How can an antibody hold a surface where oily side chains lie among charged ones? This site on a YopX protein domain-containing protein from Bacteroidota mixes leucine, valine and aromatic rings with acidic and basic groups. A binder has to cover the nonpolar parts while leaving each polar group a partner or a way out to water.

Target: MTPRFKVDFNEWLEDDIVLFSQSDVRKDVYGNEHFLTEGLRIEICEIDYDEAGNRDDLWASGYVTVCNIPNFAYVKWCCKIDNKEVKHIGKAAY

Starting antibody Fv: VH: QVQLQQSGPRLVRPSQTLSLTCAISGDSIDNIFIYWSWIRQSPSRGLEWLGRTGLFRYRTDDYAVSVKSRITVNPDTSRNQFTLQLNSVTPEDTALYYCARDVNSGVLQEMYLDYWGQGTLVTVSS VL: QSALTQPASVSGSPGQSITISCTGTSSDVEYLDEVSWYQQHPDKAPKVLLYEVSKRPSGVSSRFSGSKSGNTASLTISGLQAEDQADYHCSSYVSTHILVFGGGTKLTVL

Predicted complex (target, then binder):
């Protein structure tokens, strides 16, 4: 099962990079710790609601890669998003 | 040390636009992990977040549903400040207004308001 | 209606521990992972005490602690002191950068 992690999609830089982690370990949305390595397949999400108050989460798939972003040297890991595509998926349980 | 200094009129007539300014020292408005928020406080509604602005956004500026049709929060990078504009005010908009630094970063895993302005009591009355 | 509910008031005596609750009205308990607590003395701006349920910023006394169970987050103040008499507000980020506050709790130290 591909691990899923909370991110802030406003931290989207360049065409397809989301800032992901300062350290080599992150907890997924279920509380499980994962050791981060180049190429690790992940899902990234952000809790959101539509105007009517229904869950309308943001979601993307991609992989962990070493960040190579000038001025962000303290961020070690990024997520490279598949197809530059972010989706709305409602609540993750479906 | 970060400091937020507020300025603006304290009396506004109904149907006019409320405009407030928050000047930032000790930080830069274009810091990518920081948003800049306006909050107001009244006895009947308590603390109420109004909206915010920030440097880069997958989404544009974020505004509370209750004021979304009437509010604009604008950055001014040349003066290192940001403003609140609230159109078509009524007496219900009478409140103590605060600006605040909104630490909000997924990569740093921090989300809270760490520095607040001194507050500006704005009265909406004829 | 507010998405976060707090008791209107609580009271305690010096040296006691007290707890202030912050209850979500939604079954979506995940947004309570982003709960922050603010202390506000009269005529002063709020000051952050805790963020992400239980994390303390530098300079905040260890007498302030936080927890979460189900749809309720809690602020606990141990060793209650006279200067703790203030209003206490919880808040959470409930959607993409949408921040809400609870109604606030007045703490009286008797």

All the complexes described here are models, and the binding outcomes are predicted from them rather than measured. H: marks the antibody's heavy chain and L: its light chain, while residues without a prefix belong to the target. Numbering runs sequentially along each chain.

At the start, H:F33 and H:V107 cover a nonpolar patch around L19, and CDR-H3 hydrogen-bonds to E11. On the light chain, L:D28 forms salt bridges with R55 and K91, and L:E30 also pairs with R55. Each trial alters the best design so far, called the baseline.

Trial 1 makes the change L:V94P in CDR-L3, where the valine only grazes Y49. Computed binding goes up, and the proline enters the baseline. It brushes I47 and Y49, while H:R57 gains a hydrogen bond to the backbone of W12. With so little direct contact, proline may help by restricting the shape of its loop.

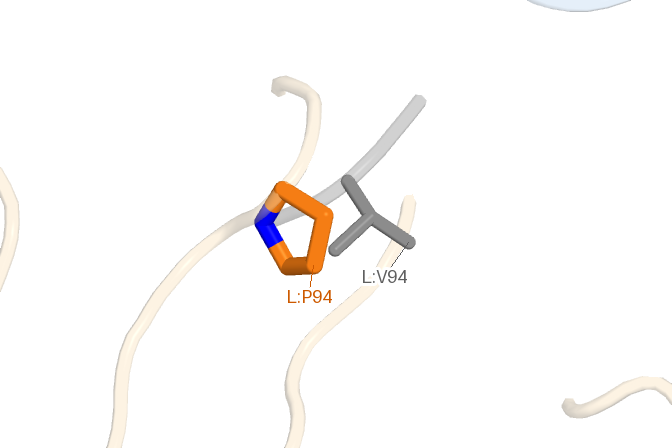
L:V94P, with the old side chain gray and the new one orange; target residues, blue in close-ups, are too distant to appear here. These views use one predicted model apiece and draw its polar contacts as dashes; the description keeps to bonds found in a majority of the models.

Trial 2 combines H:I32L in CDR-H1 with H:Y58R in CDR-H2. In the baseline, the isoleucine rests against F72 and the tyrosine just reaches N10. Computed binding is about the same, so neither change is kept. The leucine meets both F72 and Y74, the arginine finds no lasting partner, and L:E30 picks up contact with K6. Extra contacts do not necessarily add up to a better design.

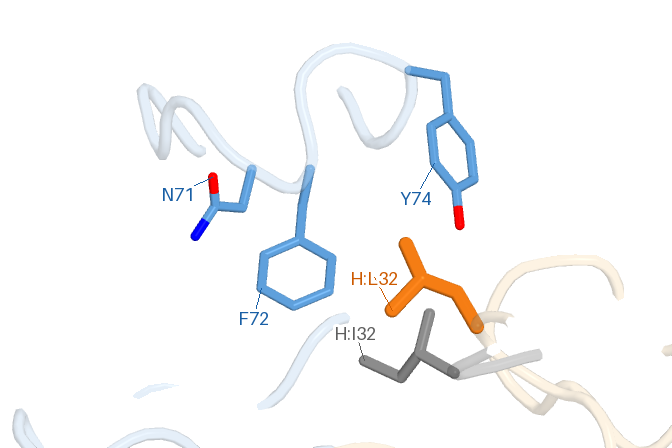
H:I32L beside N71, F72 and Y74, with the old binder overlaid on the new pose.

Trial 3 pairs H:Y58R with L:H97N in CDR-L3. The tyrosine lightly touches N10, and the histidine skims E46 and D48. This variant is expected to bind about as well as the baseline, which stays. The asparagine hydrogen-bonds to N10 and the arginine grazes it, perhaps an even trade of one set of polar contacts for another.

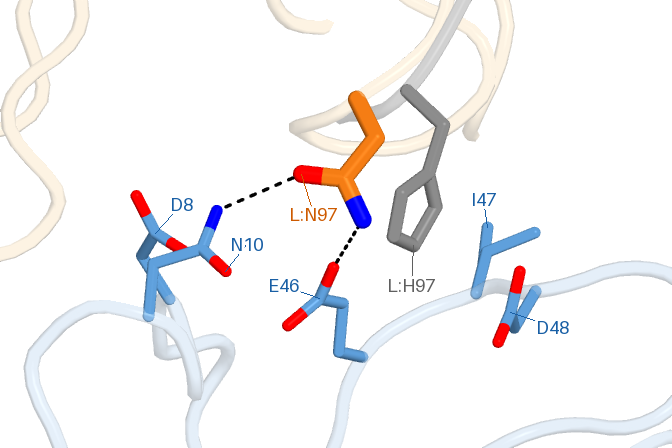
L:H97N among D8, N10, E46, I47 and D48.

Trial 4 tests H:Y58R alone, again replacing the ring that brushes N10. Computed binding holds level, and the tyrosine remains. The arginine makes no persistent contact, although H:F33 gains one with V75. In this setting, the position seems too peripheral for the swap to matter.

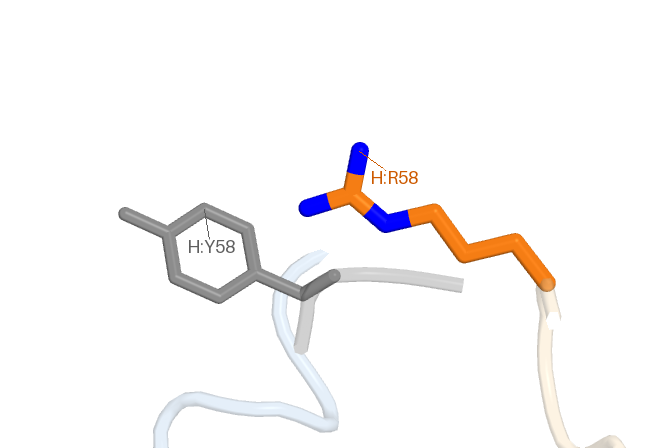
H:Y58R, with the old binder overlaid on the new pose and no target residue near enough to draw.

Trial 5 introduces H:V107M in CDR-H3. The valine nestles against L19, F20, S21, Q22 and V75 and has a backbone hydrogen bond to E11. The result is expected to be a weaker binder and is set aside. Methionine keeps most of those neighbours, but contact with Q22 goes, as do the backbone bonds to E11 from this residue and H:G106. The longer side chain probably seats the loop less well than compact, branched valine.

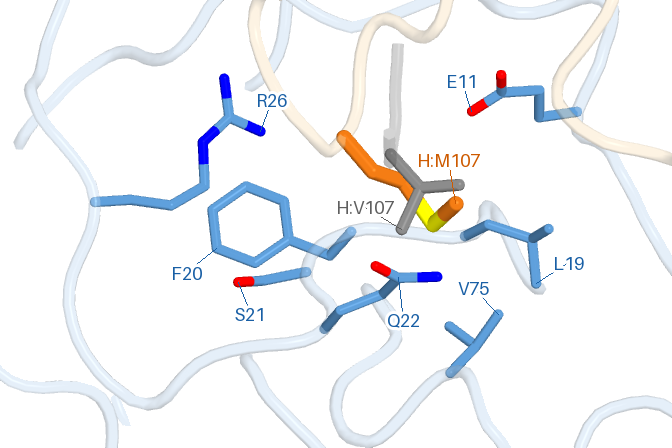
H:V107M with E11, L19, F20, S21, Q22 and V75.

Trial 6 makes H:R57L in CDR-H2 and L:E34Y in CDR-L1. The arginine hydrogen-bonds to the W12 backbone and lies against L13, whereas the glutamate has no regular partner on the target. Computed binding goes up, and both changes are carried forward. The leucine contacts E11 and L13, and the tyrosine brushes K6. Elsewhere, H:Q109 gains a hydrogen bond to the K6 backbone and H:F33 reaches V75, while H:Y35 loses its bond to N10. Shedding charged groups may make the surface cheaper to bury, but neither change can be credited alone.

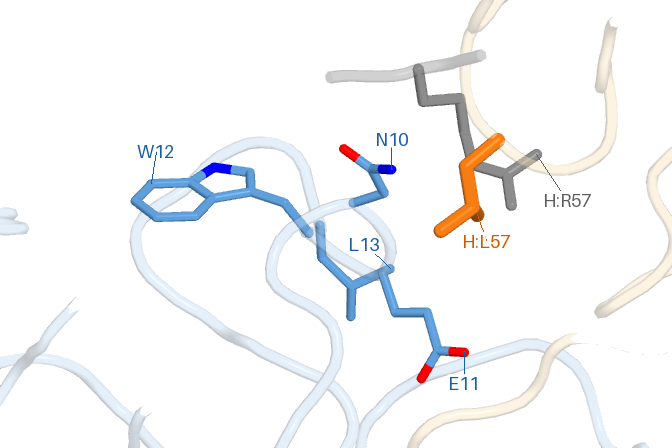
H:R57L near N10, E11, W12 and L13, with the old binder overlaid on the new pose.

Trial 7 tries L:S95W, at a CDR-L3 serine in faint contact with I47 and D48. Computed binding goes down, so serine stays. The tryptophan lies against K6 and E46, and H:F33 loses V75. Making room for the bulky indole may disturb the fit elsewhere.

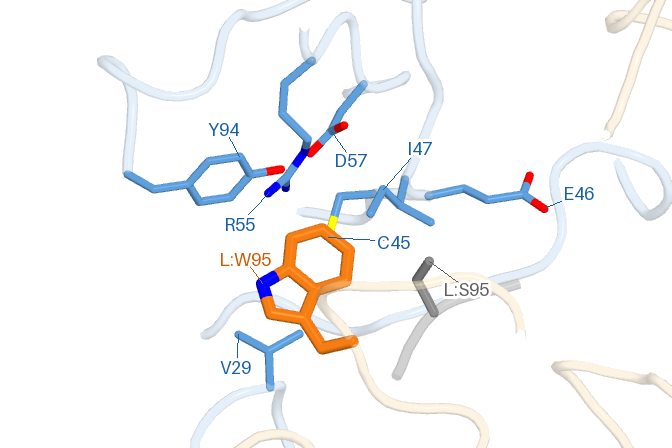
L:S95W near E46, I47, R55 and Y94, with the old binder overlaid on the new pose.

Trial 8 shortens two CDR-H3 side chains through H:S105G and H:L108V. The serine grazes E11, and the leucine leans on Q22. This design is expected to be a weaker binder and is dropped. Glycine still grazes E11, but valine hardly reaches Q22, and H:Q109 loses its bond to K6. Either the shorter reach or a more flexible loop could be responsible.

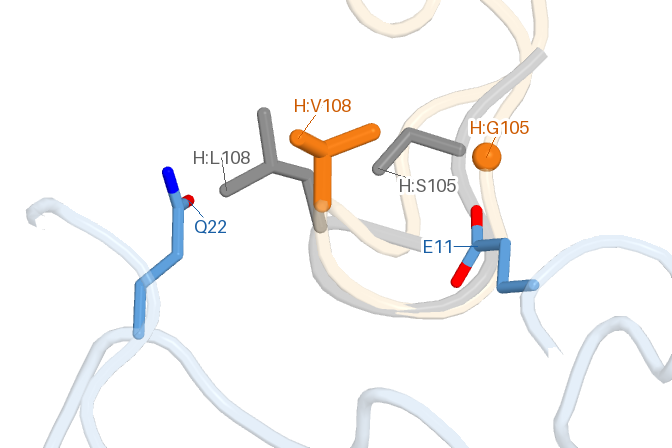
H:S105G and H:L108V with E11 and Q22.

Trial 9 adds bulk to the same loop with H:S105Y and H:G106L. Both old residues meet E11, the serine lightly and the glycine through a backbone hydrogen bond. Computed binding goes down sharply, and the baseline stands. The tyrosine presses against E11, while the leucine keeps the backbone bond and contacts V7 and D8. However, the antibody shifts on the target: H:F56 and H:L57 leave E11, and H:F33 trades V75 for F72. Crowding is a plausible cause, though the pair does not reveal which change is to blame.

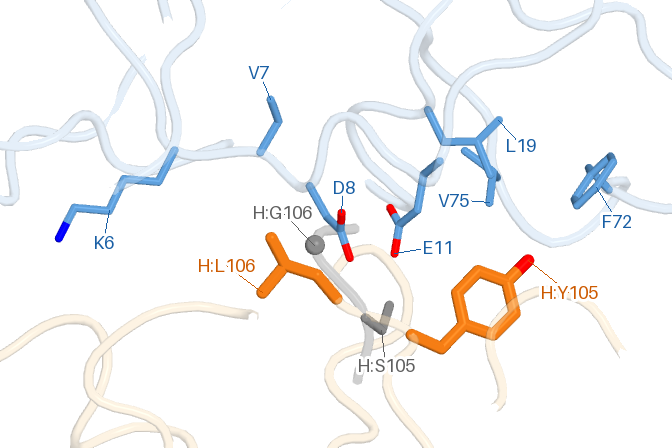
H:S105Y and H:G106L near K6, V7, D8, E11, L19, F72 and V75.

Trial 10 turns to H:F33V in CDR-H1, where the ring spans E11, L19, Y74 and V75. A weaker binder is expected, and phenylalanine is retained. Valine manages only glancing contact with E11 and Y74, and H:V107 loses F20. The smaller side chain apparently leaves the nonpolar patch less well covered.

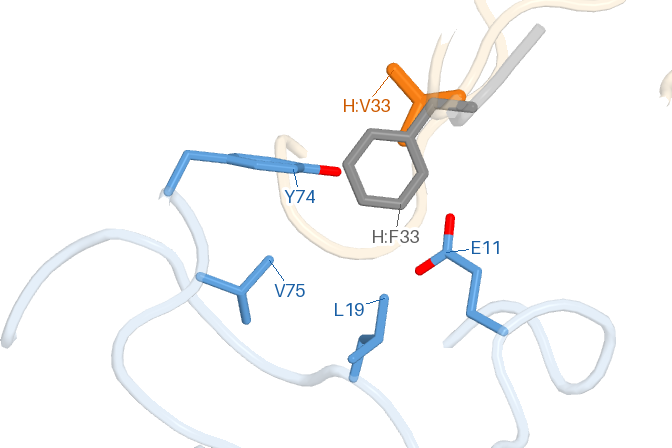
H:F33V facing E11, L19, Y74 and V75.

Trial 11 makes H:L57M, replacing a leucine that sits against E11 and L13. Computed binding scarcely moves, so leucine stays. Methionine keeps L13 and exchanges E11 for F72, suggesting that either medium-sized nonpolar side chain suits this spot.

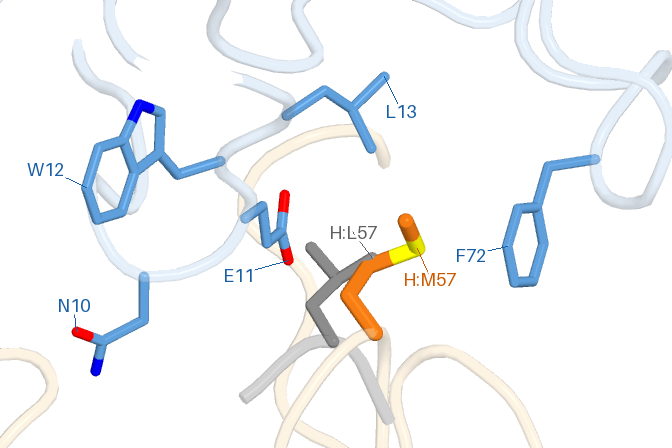
H:L57M with N10, E11, W12, L13 and F72.

Trial 12 tests L:T96K in CDR-L3. The threonine both lies against E46 and hydrogen-bonds to it. The variant is expected to be a much weaker binder and is discarded. Lysine only skims D8, N10 and E46, and the bond between H:Q109 and K6 disappears. A positive charge might look attractive beside acidic residues, but no salt bridge forms. Threonine's short side chain probably places its hydroxyl where lysine cannot readily put its amine.

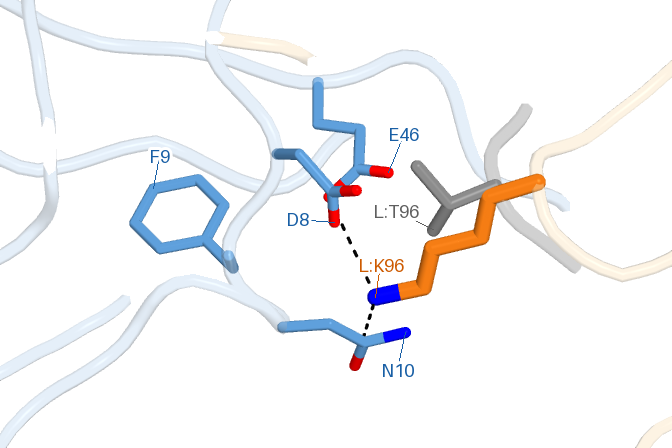
L:T96K beside D8, F9, N10 and E46.

Trial 13 makes the single change H:S105R, at the serine that brushes E11. Computed binding goes down steeply, leaving the baseline as it is. Arginine also does no more than brush E11, while H:F33 and H:L57 lose contact with that glutamate and H:F33 swaps V75 for F72. The resemblance to trial 9 suggests that a large side chain here unsettles the neighbouring loops.

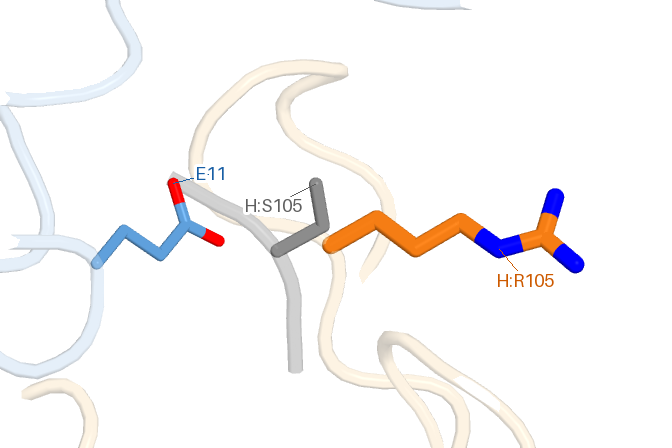
H:S105R next to E11.

Trial 14 introduces H:Q109Y in CDR-H3, where glutamine hydrogen-bonds to the K6 backbone and rests against R26. A far weaker binder is expected, so glutamine is kept. Tyrosine loses the bond and makes only slight contact with R26, and H:F33 loses V75. The rigid ring likely cannot reproduce the geometry of the flexible amide side chain.

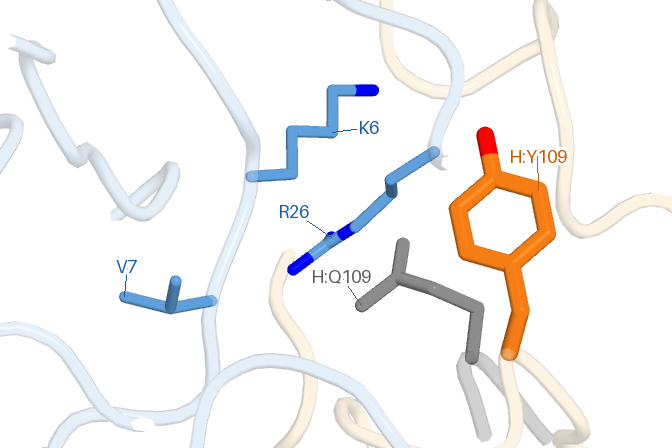
H:Q109Y with K6, V7 and R26.

Trial 15 tries H:G106Y, replacing the CDR-H3 glycine that has a backbone hydrogen bond to E11. Computed binding goes up, and this becomes the baseline. That bond is gone, but the ring now lies against K6 and V7. H:Y35 gains a hydrogen bond to D8 and H:F56 reaches N10 and L19, while H:F33 gives up E11 and L19, and H:L57 leaves E11. The tyrosine may cover surface that glycine leaves open. Since this position can accept bulk, H:S105Y becomes the likelier culprit in trial 9, although H:G106L is untested alone.

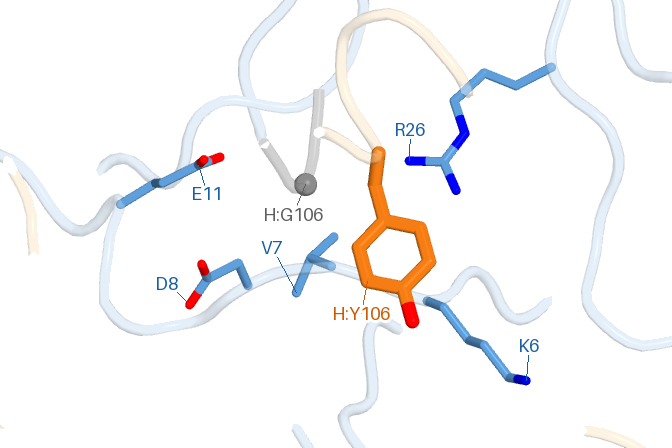
H:G106Y among K6, V7, D8, E11 and R26.

Trial 16 makes H:T60S in CDR-H2, where threonine hydrogen-bonds to N10. Computed binding is essentially unchanged, and threonine stays. Serine only grazes N10, so that bond seems to contribute little, perhaps because water can substitute for it.

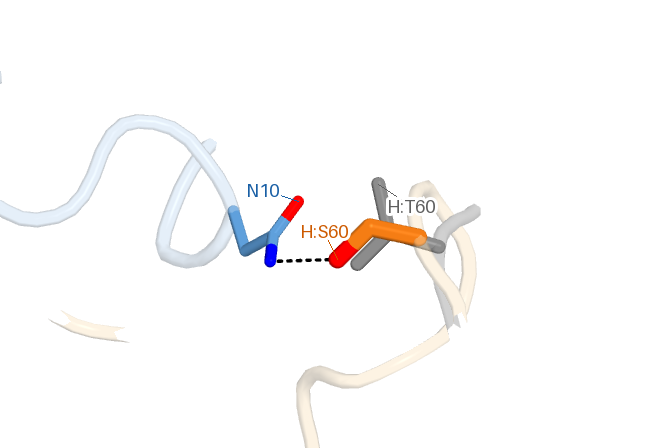
H:T60S beside N10.

The best design overall carries L:V94P, H:R57L, L:E34Y and H:G106Y. It is expected to be a much stronger binder than the starting antibody, though confidence in its modelled interface is only moderate.

Final design: VH: QVQLQQSGPRLVRPSQTLSLTCAISGDSIDNIFIYWSWIRQSPSRGLEWLGRTGLFLYRTDDYAVSVKSRITVNPDTSRNQFTLQLNSVTPEDTALYYCARDVNSYVLQEMYLDYWGQGTLVTVSS VL: QSALTQPASVSGSPGQSITISCTGTSSDVEYLDYVSWYQQHPDKAPKVLLYEVSKRPSGVSSRFSGSKSGNTASLTISGLQAEDQADYHCSSYPSTHILVFGGGTKLTVL

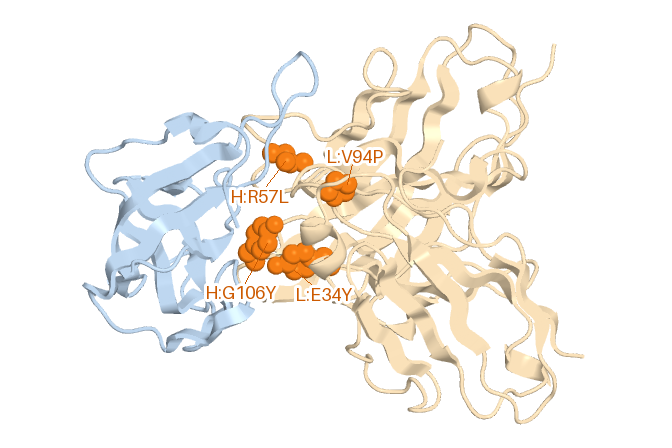
The whole final complex, with the target pale blue, the binder pale orange and the side chains that differ from the start as orange spheres.

Against this target, the predictions favor a nonpolar heavy-chain core supported by well-placed polar groups. Compact H:V107 fits against L19 through Q22 and V75, with H:L108 reaching Q22. Aromatic rings cover the nearby surface: H:F33 at Y74 and V75, H:F56 at L19 and F72, and H:Y106 at K6 and V7. Glutamine suits H:Q109, which lies along R26 and bonds to the target backbone, at V25 in the final model.

On the light chain, the predictions favor proline at L:P94 and the short hydroxyl-bearing L:T96 against E46. Acidic L:D28 and L:E30 keep their salt bridges to the R55 and K91 patch, although no trial tests them, and H:L57 and L:Y34 are supported as a pair. The changes to avoid are large side chains at H:S105 or L:S95, a smaller one at H:F33, a longer one at H:V107, and the exchange of a fitted hydrogen bond at L:T96 or H:Q109 for charge or bulk.